Biochemist: The target is bacterial large ribosomal subunit protein bL21: MYAVIESGGKQHRVVEGETLKLEKIDVPTGGSIEFDRVLLIGGDSVKIGTPLVAGGKVTAEVVAHGRHGKIKIVKFNRRKHYRRETGHRQWYTEVKITGITA

The starting design is a 74-residue minibinder: SLERYRRQIREILRQFREGLRAEGASEERIEEVLEKLEKMGEKVDDEELYREFLMEVADEFFDVLEEVRERRNQ

This is the structural model for those sequences.
């Protein structure tokens, strides 16, 4: 069973038992999350929301919090001596999908 | 049965159209994708092809939704 959910202003395809990284959610590691903005649920059939699937819920457990790695860009623009501030990275929350309910 | 697949596919495509309309996709874009999905659906005659069809519907839904939301954020 899979779903498309909306979290952090982005849509995410999720499958039961999958882990994925989302925009930071202020829930401690081991905590439970319920996503009620479900746009599509699929399995033996498909339900598509208009815009949300009525009664759709996706549950998850927080596995970890972390920061995305710095983007490594190979740059040979030696004629410009500007510096980029590349130390600012977004926090993410890694979750494991524990259930999808329609 | 083949008739059951046909009925289920018709309902899925109806929901697909209505769902993307609710998200603000253009009728032209919706019809373009539906034409593709209808052709794929016409070939479905077993459970494996049916599951592949369902996955394609979900993929296309996600792609069109992403396009619509990117346009709004510009």
């Amino acid at each position: 069973m899979y779903a498309v959910i909306e979290s952090g202003g982005k849509q995410h395809r999720v499958v039961e038992g999958e882990t994925l990284k989302l925009e930071k959610i202020d829930v401690p590691t081991g905590g439970s999350i319920e996503f009620d903005r479900v746009l599509l649920i699929g399995g033996d059939s498909v339900k598509i929301g208009t815009p949300l699937v009525a009664g759709g819920k996706v549950t998850a457990e927080v596995v970890a919090h972390g920061r995305h790695g710095k983007i490594k860009i190979v740059k040979f623009n030696r004629r410009k001596h500007y510096r980029r501030e590349t130390g600012h990275r977004q926090w993410y929350t890694e979750v494991k999908i524990t259930g999808i309910t329609a | 049965s083949l008739e059951r697949y046909r009925r289920q596919i018709r309902e899925i495509l109806r929901q697909f159209r209505e769902g993307l309309r609710a998200e603000g996709a253009s009728e032209e874009r919706i019809e373009e994708v539906l034409e593709k999905l209808e052709k794929m659906g016409e070939k479905v005659d077993d459970e494996e092809l049916y599951r592949e069809f369902l996955m394609e519907v979900a993929d296309e839904f996600f792609d069109v939704l992403e396009e619509v939301r990117e346009r709004r954020n510009q």

Where do they meet?

Structural biologist: Along the target's strands and neighboring loops. From binder helix 1, Q15 and F16 meet target I48, and A22 meets T50 and P51. Helix 3 covers a largely hydrophobic patch including target Y2, V4, L39 and L40, while binder D59 and R69 form salt bridges with R13 and E6. All structures and binding outcomes here are computed, not measured.

Biochemist: The first candidate is L65A, in helix 3, where the leucine rests against target Q11. Where does it stand against our reference, the starting design?

Structural biologist: Far behind in predicted binding, with no reliable placement on the target. This interface may depend on the leucine's bulk, though there are no new contacts to confirm that.

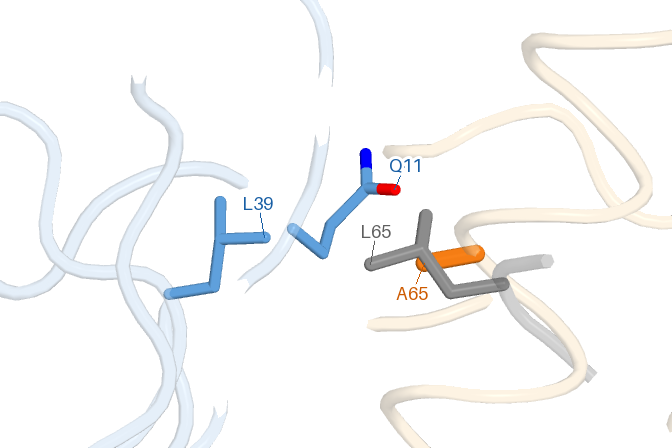
L65A near target Q11 and L39, with the old side chain gray, the new one orange and target residues blue. Here and below, any dashes link polar atoms that lie close in one sampled model; the discussion ignores those that don't recur across predictions.

Biochemist: Binder E66, also in helix 3, only grazes target Q11. Would I regret ordering E66S?

Structural biologist: No, predicted binding improves, and this becomes the reference. The serine hydrogen-bonds to Q11, perhaps because its short side chain holds a hydroxyl within reach of the amide.

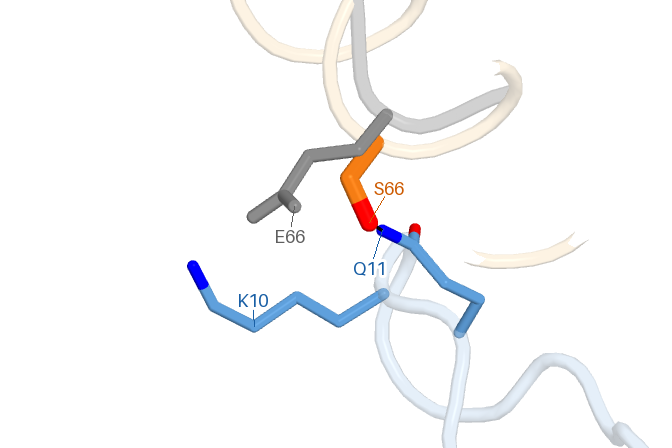
E66S beside target K10 and Q11.

Biochemist: Would you expect D45E/A58F/L65A to loosen the hold? Binder D45 is a loop residue without lasting contact, A58 touches target Y2 and L40, and L65 touches Q11.

Structural biologist: Yes, the predicted hold is much looser, with no dependable pose. L65A alone did similar harm, so this says little about the other swaps.

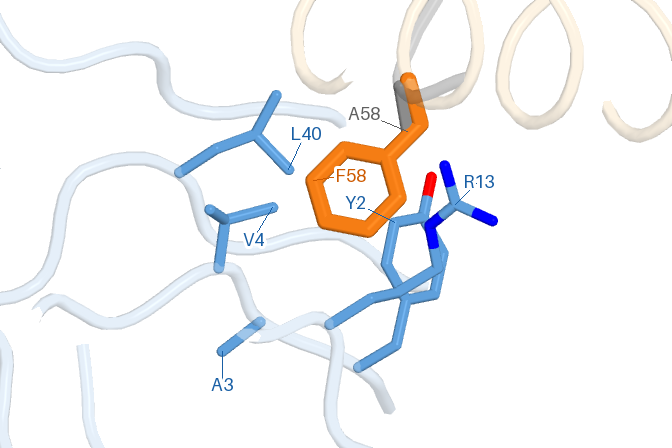
A58F, laid onto the earlier design's pose, with target Y2, A3, V4, R13 and L40.

Biochemist: Give me a call on L54Y/A58Y/S66T. Binder L54 lies against target S45 and V46 and makes a backbone hydrogen bond to Y2. A58 meets Y2 and L40, and S66 bonds to Q11.

Structural biologist: Cut; computed binding falls sharply and the pose is uncertain. Two tyrosines a helical turn apart may crowd the site, but no swap can be singled out.

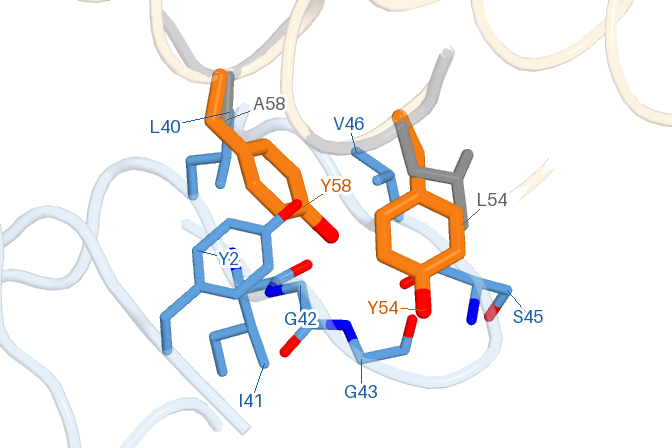
L54Y/A58Y, laid onto the earlier design's pose, with target Y2, L40, S45 and V46.

Biochemist: Would E23L/L54N hold on more firmly? Binder E23, in helix 1, skims target L39 and P51, and L54 meets Y2, S45 and V46.

Structural biologist: Yes, more firmly in the prediction, so both swaps enter the reference. L23 settles against P51. N54 loses the bond to Y2 but stays against S45 and V46 and hydrogen-bonds to the V46 backbone. Binder I12 gains V46 and Y50 gains S45, while A22 loses T50. Leucine plausibly suits proline's nonpolar ring, and asparagine an exposed backbone, but I can't divide the credit.

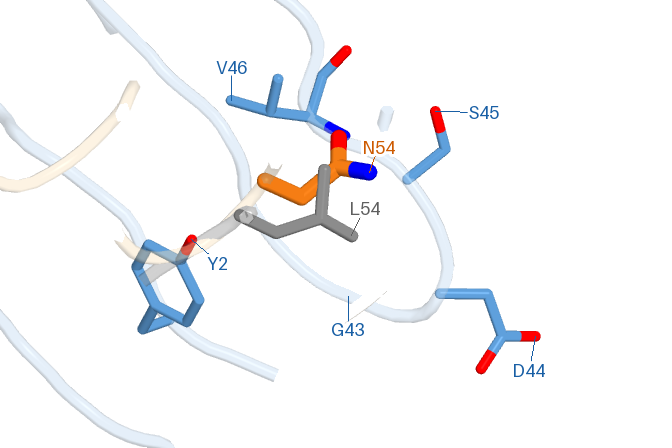
L54N among target Y2, G43, D44, S45 and V46.

Biochemist: How does A58F alone compare with the reference? The alanine touches target Y2 and L40.

Structural biologist: It comes out ahead in predicted binding and is carried forward. The phenylalanine keeps those neighbors and reaches A3, V4 and R13, apparently filling space the methyl left empty. Binder M55 engages Y2, F61 gains V4 and A22 regains T50, though E18 lets go of T50 and Y50 loses its grip on S45. A swap from a losing combination can deserve its own test.

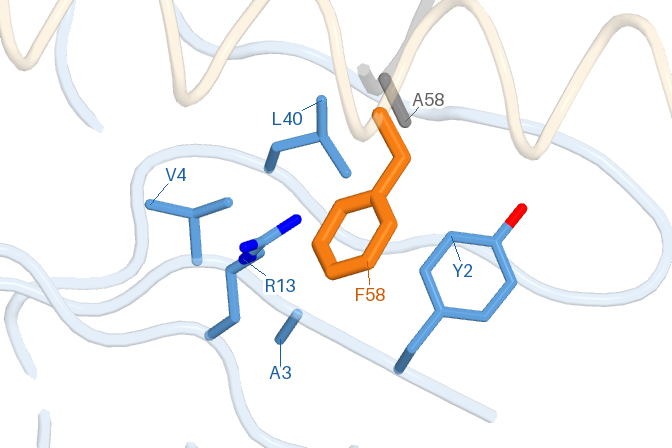
A58F with target Y2, A3, V4, R13 and L40.

Biochemist: Is D46S/L65A/S66E an order I'd regret? Binder D46 sits in a loop with no lasting contact, L65 touches target Q11, and S66 hydrogen-bonds to it.

Structural biologist: No, binding is predicted to improve, and all three swaps join the reference. S46 stays off the target, A65 still touches Q11, and the restored E66 merely brushes it. Those contacts don't explain the gain. L65A was very costly earlier, so its effect seems to depend on context; perhaps the packing around F58 now makes the leucine dispensable.

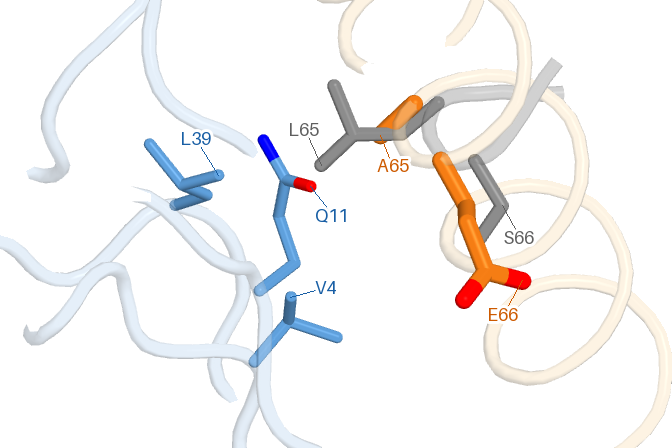
L65A/S66E with target V4, Q11 and L39.

Biochemist: Binder Q8, in helix 1, has no consistent target contact. Should Q8M weaken the hold?

Structural biologist: No, the modelled hold is essentially unchanged, and the reference stays. Methionine finds no partner either, so its hydrophobicity presumably goes unused.

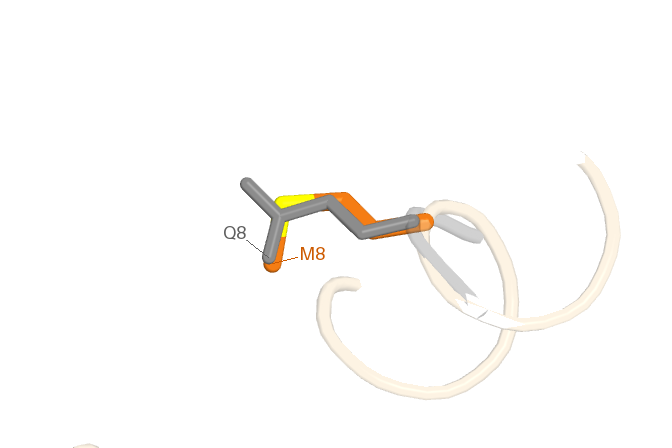
Q8M, with no target residue close enough to draw.

Biochemist: Keep, cut or indifferent on F58L? The binder's ring touches target Y2, A3, V4, R13 and L40.

Structural biologist: Cut; predicted binding worsens. Leucine retains Y2, V4 and L40 but loses A3 and R13, and a new hydrogen bond from binder Q15 to the V46 backbone doesn't make up the difference. Like alanine, it probably covers too little of this patch.

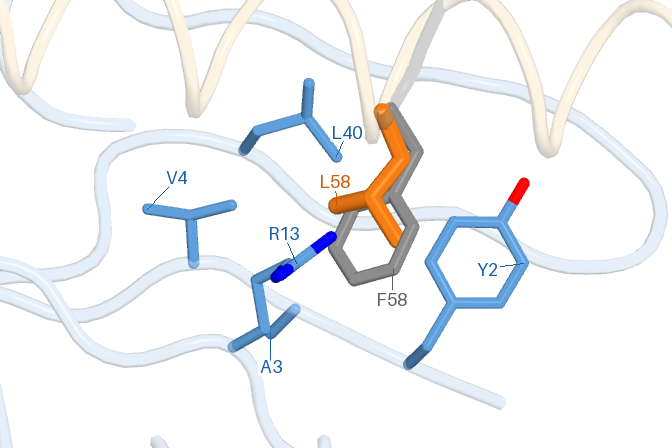
F58L with target Y2, A3, V4, R13 and L40.

Biochemist: Would V33A give a firmer grip? That valine is in binder helix 2, without persistent target contact.

Structural biologist: No, the computed grip is about as firm as before, so we keep valine. Alanine is also off the interface, which likely explains the tolerance.

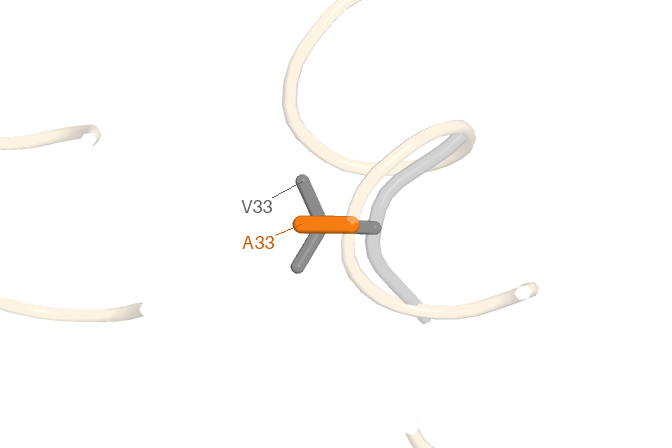
V33A, with no target residue near enough to show.

Biochemist: Binder E60 belongs to helix 3 but doesn't steadily engage the target. Where does E60Q place?

Structural biologist: Level with the reference in predicted binding, and it isn't adopted. Glutamine makes no lasting contact either, suggesting this charge matters little to the target.

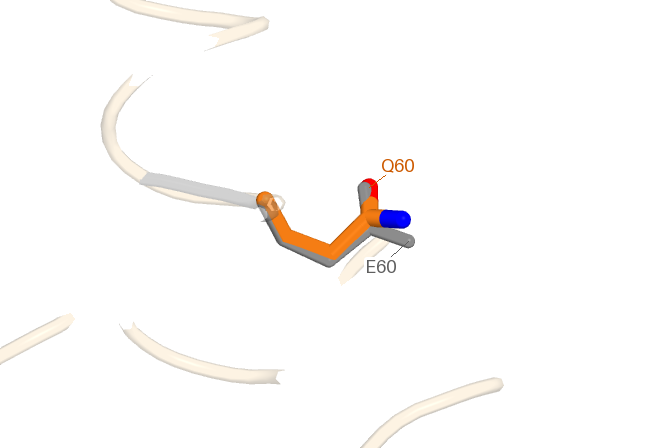
E60Q, with no target residue within drawing range.

Biochemist: Would I be sorry to order F58I/F61L? Binder F58 spans target Y2, A3, V4, R13 and L40, and F61 meets V4, L39, L40 and I48.

Structural biologist: Probably; predicted binding gets much worse, and no convincing pose emerges. Replacing both rings with smaller aliphatic groups may leave the center underfilled, though neither swap is isolated.

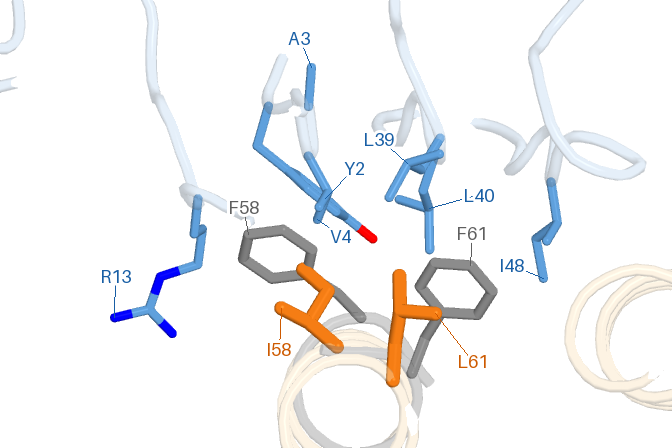
F58I/F61L with target Y2, V4, R13, L39, L40 and I48.

Biochemist: Do you expect L23M/N54D/F58Y to slacken the hold? Binder L23 touches target L39 and P51, N54 now touches just V46, and F58 covers the patch around Y2 and L40.

Structural biologist: Yes, greatly, in the prediction, and the binder can't be placed reliably. Burying a tyrosine hydroxyl could be costly, as could bringing aspartate near target D44, but the methionine can't be ruled out.

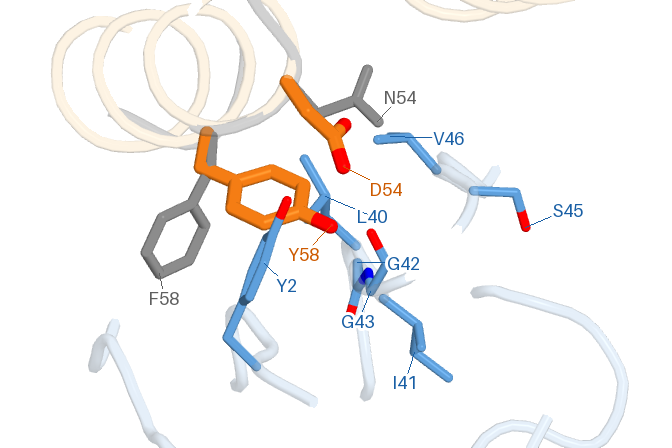
F58Y/N54D, laid onto the earlier design's pose, with target Y2, L40, S45 and V46.

Biochemist: What's your call on D45E alone, at the binder loop position with no lasting contact?

Structural biologist: Indifferent; computed binding is flat, so aspartate stays. Glutamate has the same charge and, despite its extra length, finds no steady partner.

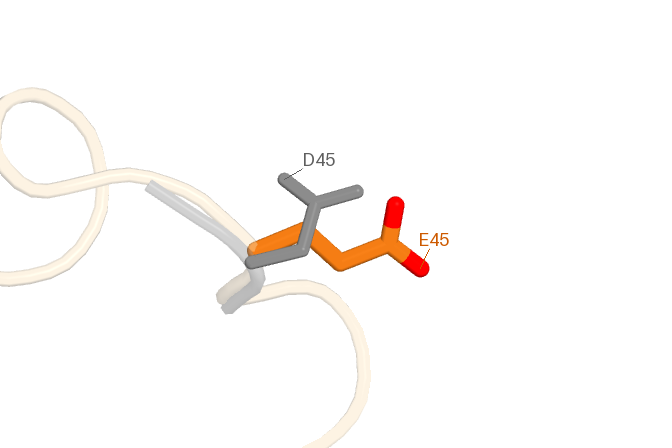
D45E, with no target residue close enough to draw.

Biochemist: Binder Y50, in helix 3, lightly brushes target D44 and S45. Would Y50N cling more tightly?

Structural biologist: No, about as tightly by prediction, and the reference stands. Asparagine just grazes D44, so the ring was probably contributing little.

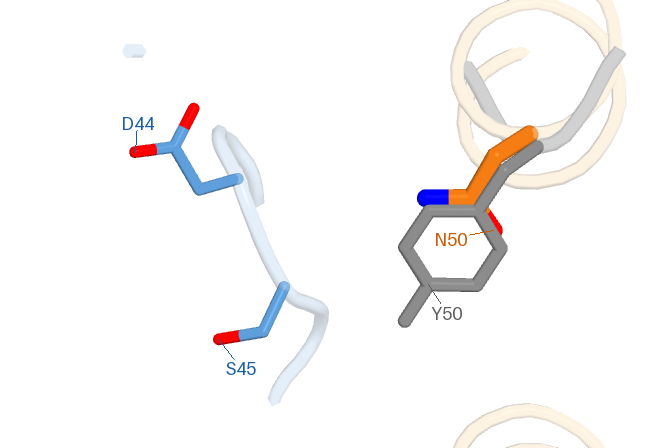
Y50N beside target D44 and S45.

Biochemist: And how does Q8M/D45E compare? Neither original binder residue keeps contact with the target.

Structural biologist: It ties with the reference in predicted binding and isn't taken up. Both new side chains stay off the interface, as they do separately.

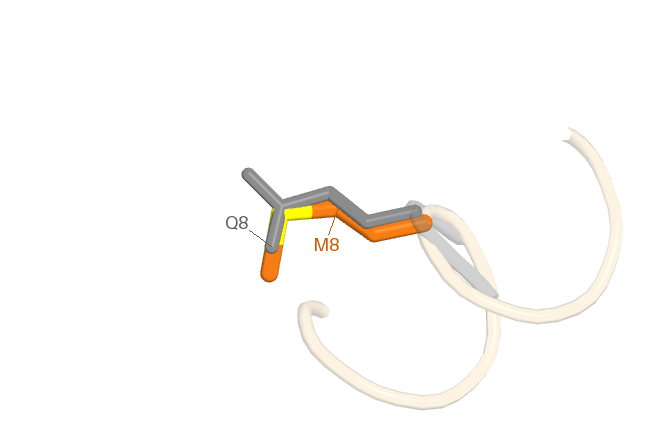
Q8M from the paired swap, with no target residue near enough to show.

Biochemist: Which design is best overall?

Structural biologist: The one carrying E23L/D46S/L54N/A58F/L65A, with position 66 back at glutamate. It has a confidently modelled interface and far better predicted binding than the start: SLERYRRQIREILRQFREGLRALGASEERIEEVLEKLEKMGEKVDSEELYREFNMEVFDEFFDVAEEVRERRNQ

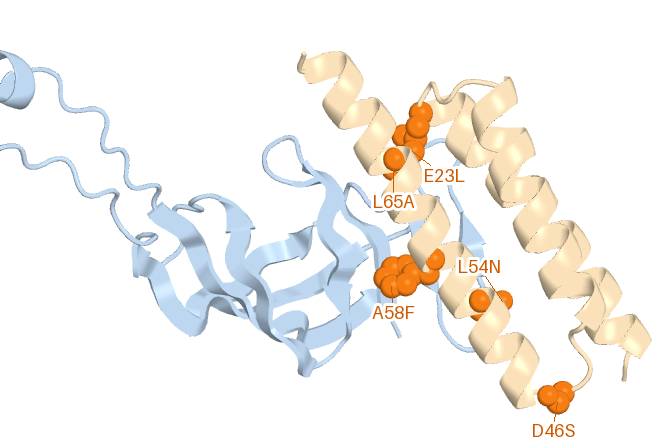
The whole final complex, with the target pale blue, the binder pale orange and side chains that differ from the start as orange spheres.

Biochemist: So what does this target want from a binder?

Structural biologist: The predictions favor a broad aromatic center on helix 3. Binder F58 covers target Y2, A3, V4, R13 and L40, F61 bridges V4, L39, L40 and I48, and F62 extends to Q11 and H12. Position 58 has the clearest evidence, with phenylalanine beating both alanine and leucine.

Helix 1 supplies a nonpolar flank, with I12 on target V46, F16 on I48, A22 on T50 and P51, and L23 on L39 and P51. In helix 3, M55 meets Y2 and N54 meets V46, though N54 and L23 helped only as a tested pair. Binder Q15 hydrogen-bonds to the I48 backbone and D59 pairs with R13, both present from the start and never varied. Binder A65 and R69 border Q11.

The predictions argue against shrinking the central rings, and against trimming L65 while the rest of the interface is as it began. Tyrosine at 58 is suspect, although it appeared only in combinations. Single swaps away from the interface, at binder positions 8, 33, 45 and 60, offer no predicted gain.